The target, small ribosomal subunit protein uS15 from Verrucomicrobiota, posed a problem of mixed chemistry. Its largely helical site interleaved basic and acidic side chains with small hydrophobic patches and ran into an arginine-bearing tail. A binder had to replace the water around those polar groups with suitable partners while covering the nonpolar surface between them.

Target sequence: MTQGIDKQQIIEDFKINPKDTGSSEVQIALVTARIKHLTGHLKLHPKDFHSRKGLIALTNLRRKHLNYLKKKDLEKYNDMLQRLSLRR

Starting antibody Fv: VH: EVQLVESGAEVKKPGASVKVSCKASGYTFTDYRLHWVRQAPGQRLEWMGWINTSSGTTKYSQKFQDRVTITRDTSASTAYMELSSLRSEDTAIYYCARPRLFKGLDGDDDEDDTQDYWGQGTLVTVSS VL: QSALTQPASVSGSPGQSITISCTGTSSDVRFDNYVSWFQQHPGKAPKLMLYDVIDRPSGVSSRFSGSKSGNTASLTISGLQAEDEADYYCSSERINGELVFGGGTKLTVL

Backbone model:
Amino acid sequence: MTQGIDKQQIIEDFKINPKDTGSSEVQIALVTARIKHLTGHLKLHPKDFHSRKGLIALTNLRRKHLNYLKKKDLEKYNDMLQRLSLRR
Amino acid sequence: EVQLVESGAEVKKPGASVKVSCKASGYTFTDYRLHWVRQAPGQRLEWMGWINTSSGTTKYSQKFQDRVTITRDTSASTAYMELSSLRSEDTAIYYCARPRLFKGLDGDDDEDDTQDYWGQGTLVTVSS
Amino acid sequence: QSALTQPASVSGSPGQSITISCTGTSSDVRFDNYVSWFQQHPGKAPKLMLYDVIDRPSGVSSRFSGSKSGNTASLTISGLQAEDEADYYCSSERINGELVFGGGTKLTVL
Repeated sequence: MTQGIDKQQIIEDFKINPKDTGSSEVQIALVTARIKHLTGHLKLHPKDFHSRKGLIALTNLRRKHLNYLKKKDLEKYNDMLQRLSLRR
Repeated sequence: EVQLVESGAEVKKPGASVKVSCKASGYTFTDYRLHWVRQAPGQRLEWMGWINTSSGTTKYSQKFQDRVTITRDTSASTAYMELSSLRSEDTAIYYCARPRLFKGLDGDDDEDDTQDYWGQGTLVTVSS
Repeated sequence: QSALTQPASVSGSPGQSITISCTGTSSDVRFDNYVSWFQQHPGKAPKLMLYDVIDRPSGVSSRFSGSKSGNTASLTISGLQAEDEADYYCSSERINGELVFGGGTKLTVL
């Protein structure tokens, strides 16, 4: 059971229009939620190397989405960093 | 050093509005969101909302969304919380707070990024 | 309205250890290892003691520790001192930055 991740609520919170289910903003938010979930898991289970590999892959995926957003719309990029409490 | 300095205590009558300011210093104001949290005497902490200081976008608690307006002035590094239609139950200390940033397992340890900072609190008294 | 339940009070003697619990009571509150604990002395702003269940900010004594089991997070204070007498709040955060606070626990040091 995946605890604490409500994909539908995240989509509602981050959609850029009523029909949006896949924008960069929604994807960055969904990936960030998965990253936070795995990070919390790994703090309690540090020897779960399979989950650590997954965390690295998700972190790279988020960086790719953020880099794309930065190139296309710097204002939205900065907004997303703050909404998700992420470092520059 | 990071500081959040709030405006002074206010005394208001029921039905009035109050606007509390929170001046930030010691960091890049637009890099962190700001929260407003209140505490009535002897009561729990209540989250009122946050503002994205870069875009000005807000999220409000459902309890307060009809009466609260949170704004900011980036040139003054200042956030504002305005609460309208005041009632005696709104007597409380109002805090602004800058939250920590999310830290991954192997992220850089910047002491500033892992600390919460709170204003000193603004007492608002609503009396008939 | 609170999705986080804490005992109203706990007490202990100097030198003892005490534990304050925080239980998630709503399915809409994320209790996904994002529990923070705040200490609040009378007339003061809250101070962050723990975040992400177990992590301590710089400057917080190692006497403060955290744990989690299921939907219950715990703050443990070892070697109780008089200055530990305060109110303690747990909190949780949604991905969009929305905060939820517990009702608070008054710690009395006897």

All structures and outcomes here were model predictions, and none was tested by experiment. Residues are numbered sequentially along each chain, not by an antibody convention. Binder residues are marked heavy or light, and each variant was made from, and compared with, the best design so far.

## Variant 1: heavy 108

The first substitution was D to E at heavy position 108, in CDR-H3, where the aspartate lay against target R87 and formed a salt bridge. The variant was predicted to bind about as well and was not kept. The glutamate only grazed R87, while heavy D113, already paired with that arginine, settled against it. That second partner may have made the lost bridge dispensable.

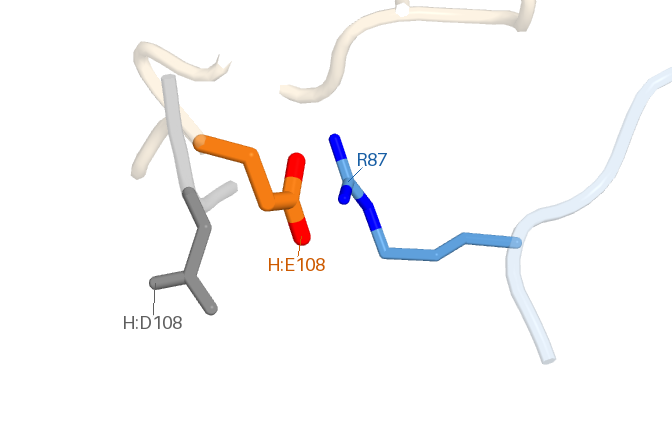
D to E at heavy 108 beside target R87, with the old side chain gray, the new one orange and target residues blue. Each close-up shows one of several predicted models, with close polar atoms joined by dashes; a bond that most other predictions lack is treated as absent in the text.

## Variant 2: heavy 59

K to N at heavy position 59 changed a CDR-H2 lysine with no consistent target contact. Predicted binding was preserved, and the substitution was set aside. The asparagine found no partner either, and heavy D108 no longer rested against target R87. The lysine's charge seemed to matter little in this design.

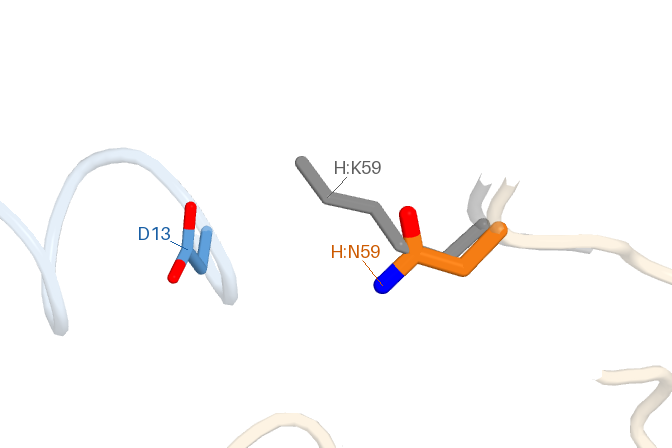
K to N at heavy 59, with target D13.

## Variant 3: heavy 102

F to N at heavy position 102 removed a CDR-H3 ring that lay against target K36 and T39, on a residue whose backbone hydrogen-bonded to that of target S85. In silico this looked like a wash, and the phenylalanine stayed.

The asparagine kept the backbone bond and added another to target R87. Heavy L105 left target T39, L42 and K43 for R88, heavy E111 made a backbone hydrogen bond to R87, and light R94 paired with target D13. New polar contacts probably offset the lost packing.

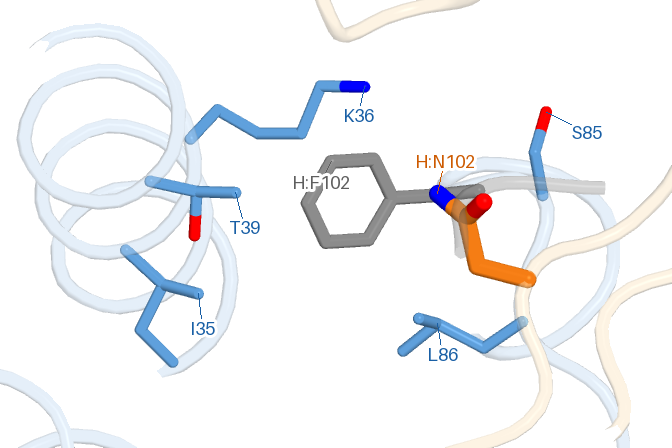
F to N at heavy 102, with target I35, K36, T39, S85 and L86.

## Variant 4: heavy 33

R to E at heavy position 33 reversed a charge in CDR-H1. The arginine lay along target Q82 and hydrogen-bonded to S85 and the backbone of Q82 and R83. The binder's predicted hold was far weaker, and the variant was dropped. No reliable bound arrangement emerged. Arginine can donate hydrogen bonds to carbonyl oxygens exposed at a helix end, whereas glutamate cannot and would likely be repelled there.

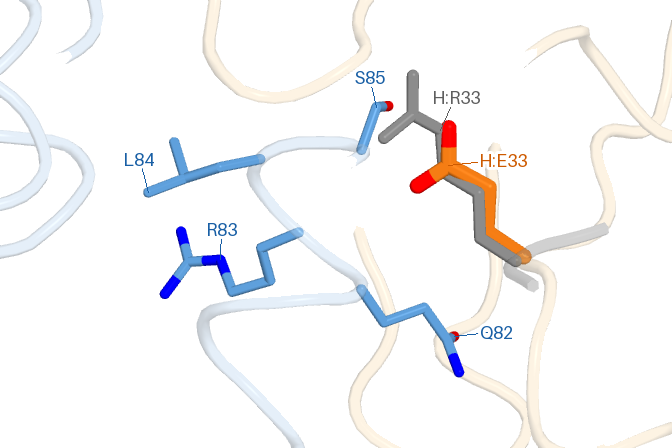
R to E at heavy 33, with target Q82, R83, L84 and S85.

## Variant 5: heavy 108

D to Q at heavy position 108 neutralized the aspartate that bridged to target R87. The variant was predicted to bind about as well and was not adopted. Glutamine, like glutamate earlier, merely brushed R87. Together the two variants suggested that neither the charge nor the exact length was essential here.

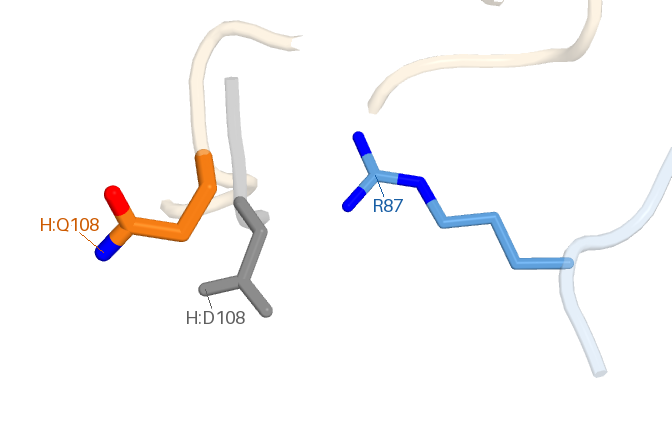
D to Q at heavy 108, with target R87.

## Variant 6: light 93

E to G at light position 93 removed a CDR-L3 side chain that had only marginal contact with target S85. Predicted binding was improved, and this became the best design so far.

Glycine made no lasting contact, but heavy D110 gained a salt bridge to target R87 as heavy D108 stopped leaning on it. Removing a poorly partnered carboxylate may have lowered the cost of shedding water, or given the neighboring loops room.

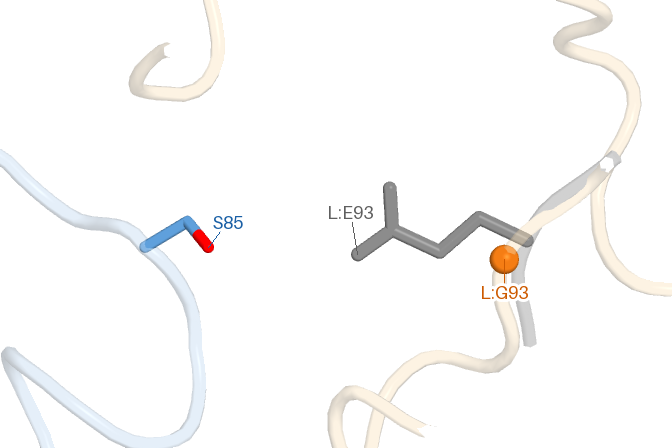
E to G at light 93, with target S85.

## Variant 7: heavy 32

Y to N at heavy position 32 replaced a CDR-H1 tyrosine that just reached target Q82. The computed result looked like a downgrade, so the tyrosine remained. Asparagine touched Q82 just as lightly, but heavy F102 shifted from target I35 and T39 toward S85, and heavy L105 lost target L42. The ring may have been supporting CDR-H3 from within the antibody.

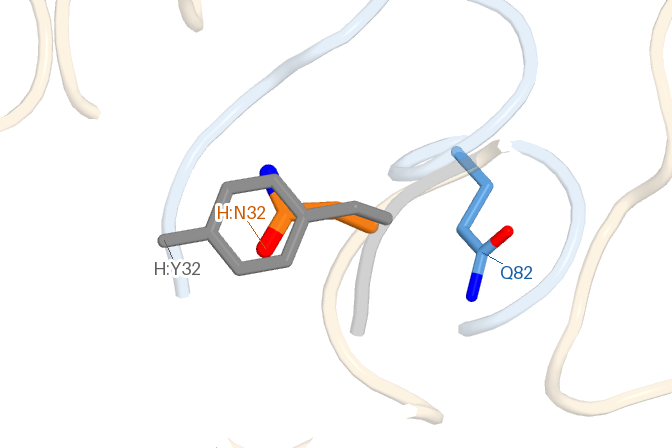
Y to N at heavy 32, with target Q82.

## Variant 8: light 96

N to R at light position 96 changed a CDR-L3 residue that hydrogen-bonded to target D13 and sat against D13 and F14. The modelled hold on the target was much weaker, and the variant was discarded. The complex could not be placed with confidence. Although arginine complements aspartate in charge, it was probably too long for a spot that asparagine fitted closely.

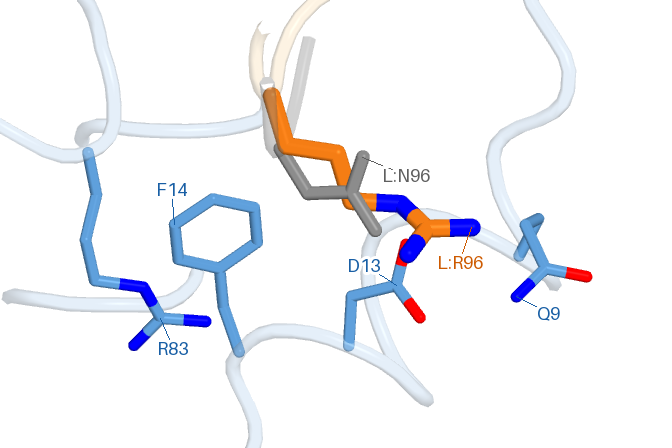
N to R at light 96, with target Q9, D13, F14 and R83.

## Variant 9: light 27

S to V at light position 27 altered a CDR-L1 serine without a stable target contact. The variant was predicted to bind about equally well and was not retained. Valine also stayed clear of the target, so its hydrophobic surface apparently had nothing to cover. The bridge from heavy D110 to target R87 disappeared without evident cost.

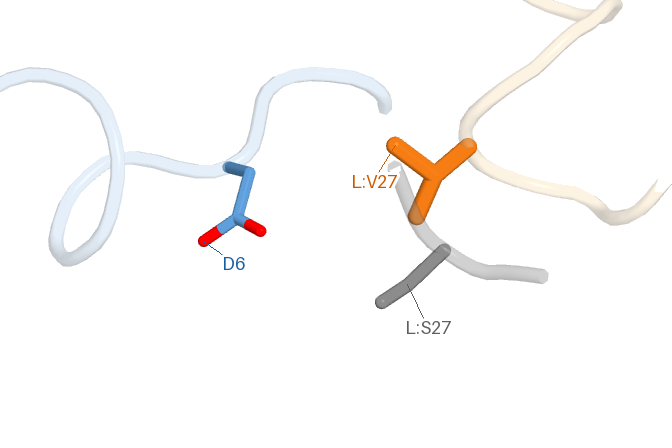
S to V at light 27, with target D6.

## Variant 10: heavy 54

S to K at heavy position 54 enlarged a CDR-H2 residue that skimmed target N78 and Q82. Predicted binding was impaired, and the serine was kept. The lysine lay against N78 but formed no salt bridge, and heavy F102 lost target I35. A long, unpaired cation at this edge may have nudged the binder out of its fit.

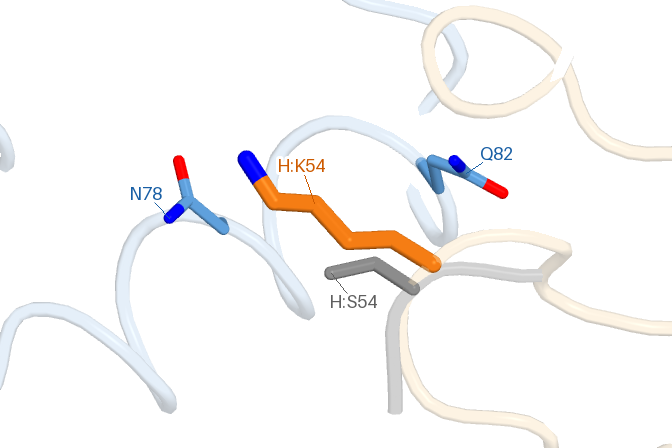
S to K at heavy 54, with target N78 and Q82.

## Variant 11: heavy 107

G to N at heavy position 107 added a side chain to a CDR-H3 residue with no regular target contact. In silico it made little difference, and it was not carried forward. The asparagine engaged nothing on the target, which suggested that this part of the loop had room to spare.

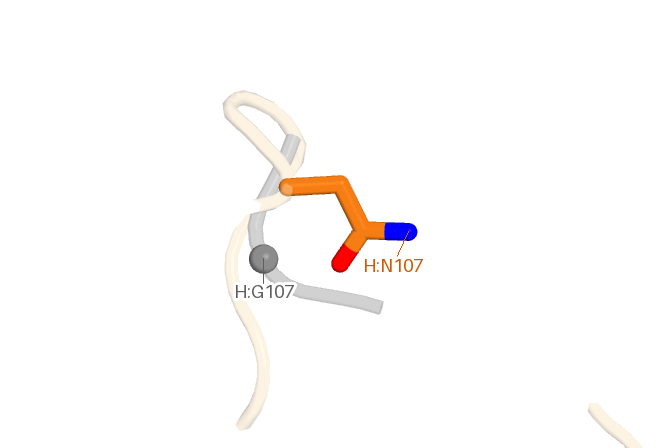
G to N at heavy 107, with no target residue near enough to draw.

## Variant 12: heavy 113

D to F at heavy position 113 replaced a CDR-H3 aspartate that formed a salt bridge with target R87. The binder's predicted hold was far weaker, and the variant was rejected. No dependable complex was obtained. Lost charge pairing, added bulk or a disturbed loop could each have been responsible.

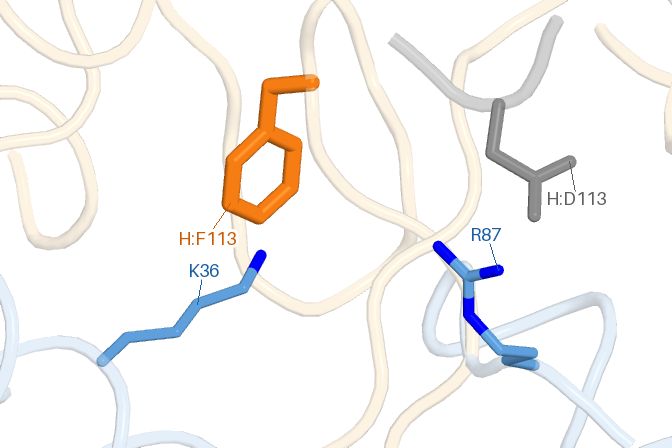
D to F at heavy 113, laid onto the earlier design's pose, with target K36 and R87.

## Variant 13: heavy 31

D to S at heavy position 31 removed a CDR-H1 carboxylate paired with target R88. The variant was predicted to bind about as well, and the aspartate stayed. Serine made only glancing contact with target Q82 and R88. Heavy R33 gained packing against Q82, while light Y34 lost its hydrogen bond to the backbone of target G40. A salt bridge to the terminal residue was probably too exposed to be worth much.

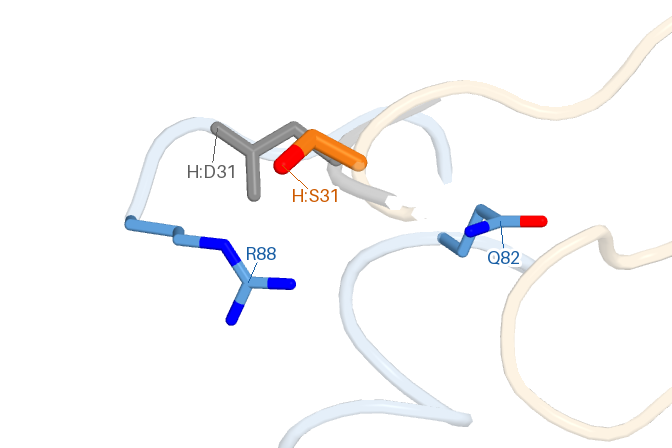
D to S at heavy 31, with target Q82 and R88.

## Variant 14: heavy 110

D to E at heavy position 110 lengthened a CDR-H3 aspartate that bridged to target R87. Predicted binding was severely impaired, and the substitution was dropped. The variant had no trustworthy docked structure. The charge was unchanged and this bridge had vanished harmlessly in variant 9, so the contacts did not explain the result. Crowding or an altered loop shape was possible.

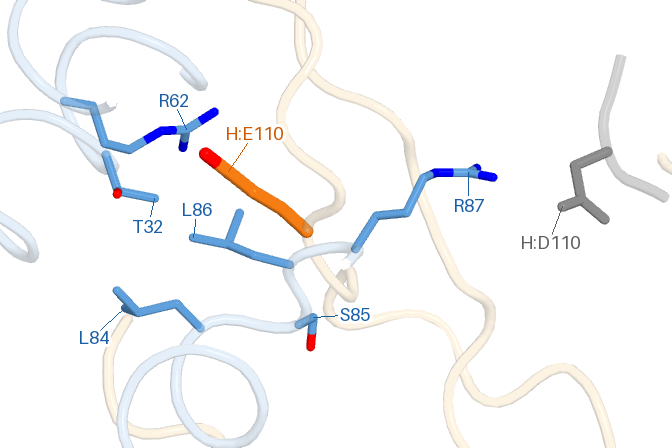
D to E at heavy 110, laid onto the earlier design's pose, with target T32, R62, L84, S85, L86 and R87.

## Variant 15: light 34

Y to L at light position 34 replaced a CDR-L1 tyrosine that lay against target K36 and G40 and hydrogen-bonded to their backbone. In silico this looked like an upgrade, and it became the best design so far, with light G93 retained.

Leucine kept only the packing against K36, which light D32 now joined. Heavy R33 settled against target Q82, heavy D108 replaced heavy D110 in bridging to target R87, and light D52 lost its bridge to target K43. The smaller side chain may have suited the lysine's aliphatic stem and let the binder seat better, outweighing the lost hydrogen bonds.

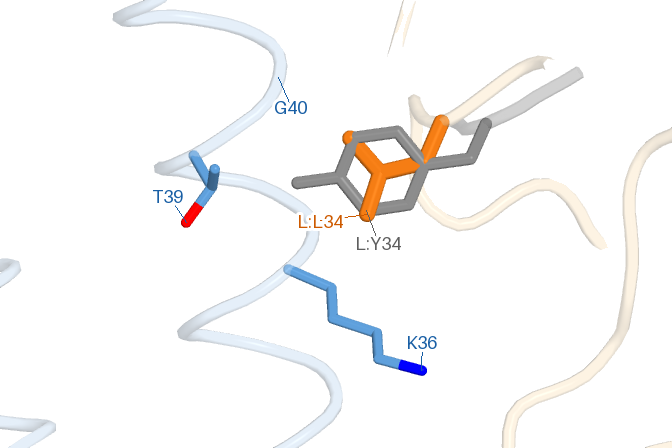
Y to L at light 34, with target K36, T39 and G40.

## Variant 16: heavy 52

N to T at heavy position 52 changed a CDR-H2 residue that hydrogen-bonded to target D79 and rested against Q82. The predicted hold on the target was stronger, and the substitution was kept. Threonine preserved both interactions and also packed against D79. Its branched side chain probably filled the space more snugly while its hydroxyl supplied the hydrogen bond.

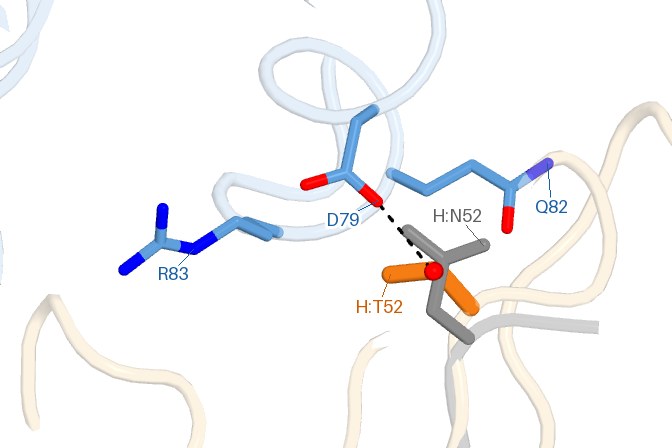
N to T at heavy 52, with target D79, Q82 and R83.

## The resulting design

The best design overall combined E to G at light 93, Y to L at light 34 and N to T at heavy 52. It was predicted to bind far better than the start, with a confidently modelled interface.

Final sequence: VH: EVQLVESGAEVKKPGASVKVSCKASGYTFTDYRLHWVRQAPGQRLEWMGWITTSSGTTKYSQKFQDRVTITRDTSASTAYMELSSLRSEDTAIYYCARPRLFKGLDGDDDEDDTQDYWGQGTLVTVSS VL: QSALTQPASVSGSPGQSITISCTGTSSDVRFDNLVSWFQQHPGKAPKLMLYDVIDRPSGVSSRFSGSKSGNTASLTISGLQAEDEADYYCSSGRINGELVFGGGTKLTVL

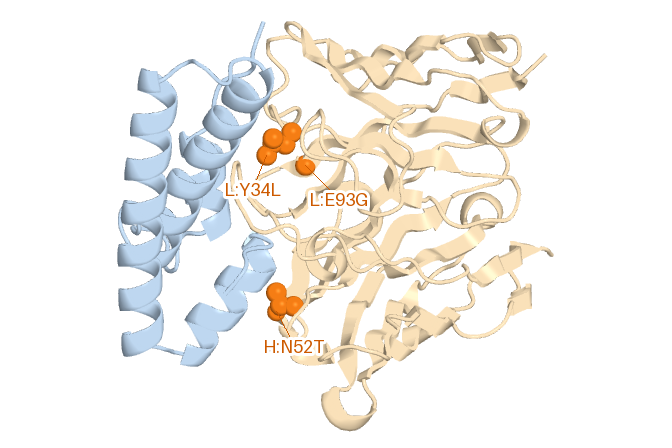
The whole final complex, with the target pale blue, the binder pale orange and side chains that differ from the start as orange spheres.

## What the predictions favored

The target's stretch from D79 to S85 favored well-placed hydrogen-bond donors: arginine at heavy 33 for the backbone of Q82 and R83, and threonine at heavy 52 for D79, supported by heavy T53, S55 and T57. Target D13 and F14 suited a compact amide at light 96. Near target R87, the predictions favored keeping aspartate at heavy 113 and 110, although heavy 110 made no steady contact in the final design. The acids at heavy 108 and 31 were replaceable.

The helix running from target T32 to K43 was covered by the nonpolar side chains of heavy F102, heavy L105, light I95 and light L34, though heavy 102 also tolerated asparagine. Leucine was preferred to tyrosine at light 34, glycine to glutamate at light 93, and tyrosine to asparagine at heavy 32.

The predictions argued against charge reversal at heavy 33, long cations at light 96 or heavy 54, an aromatic ring at heavy 113, and even a slightly longer acid at heavy 110. Overall, they favored close fit and satisfied polar groups over added bulk or charge.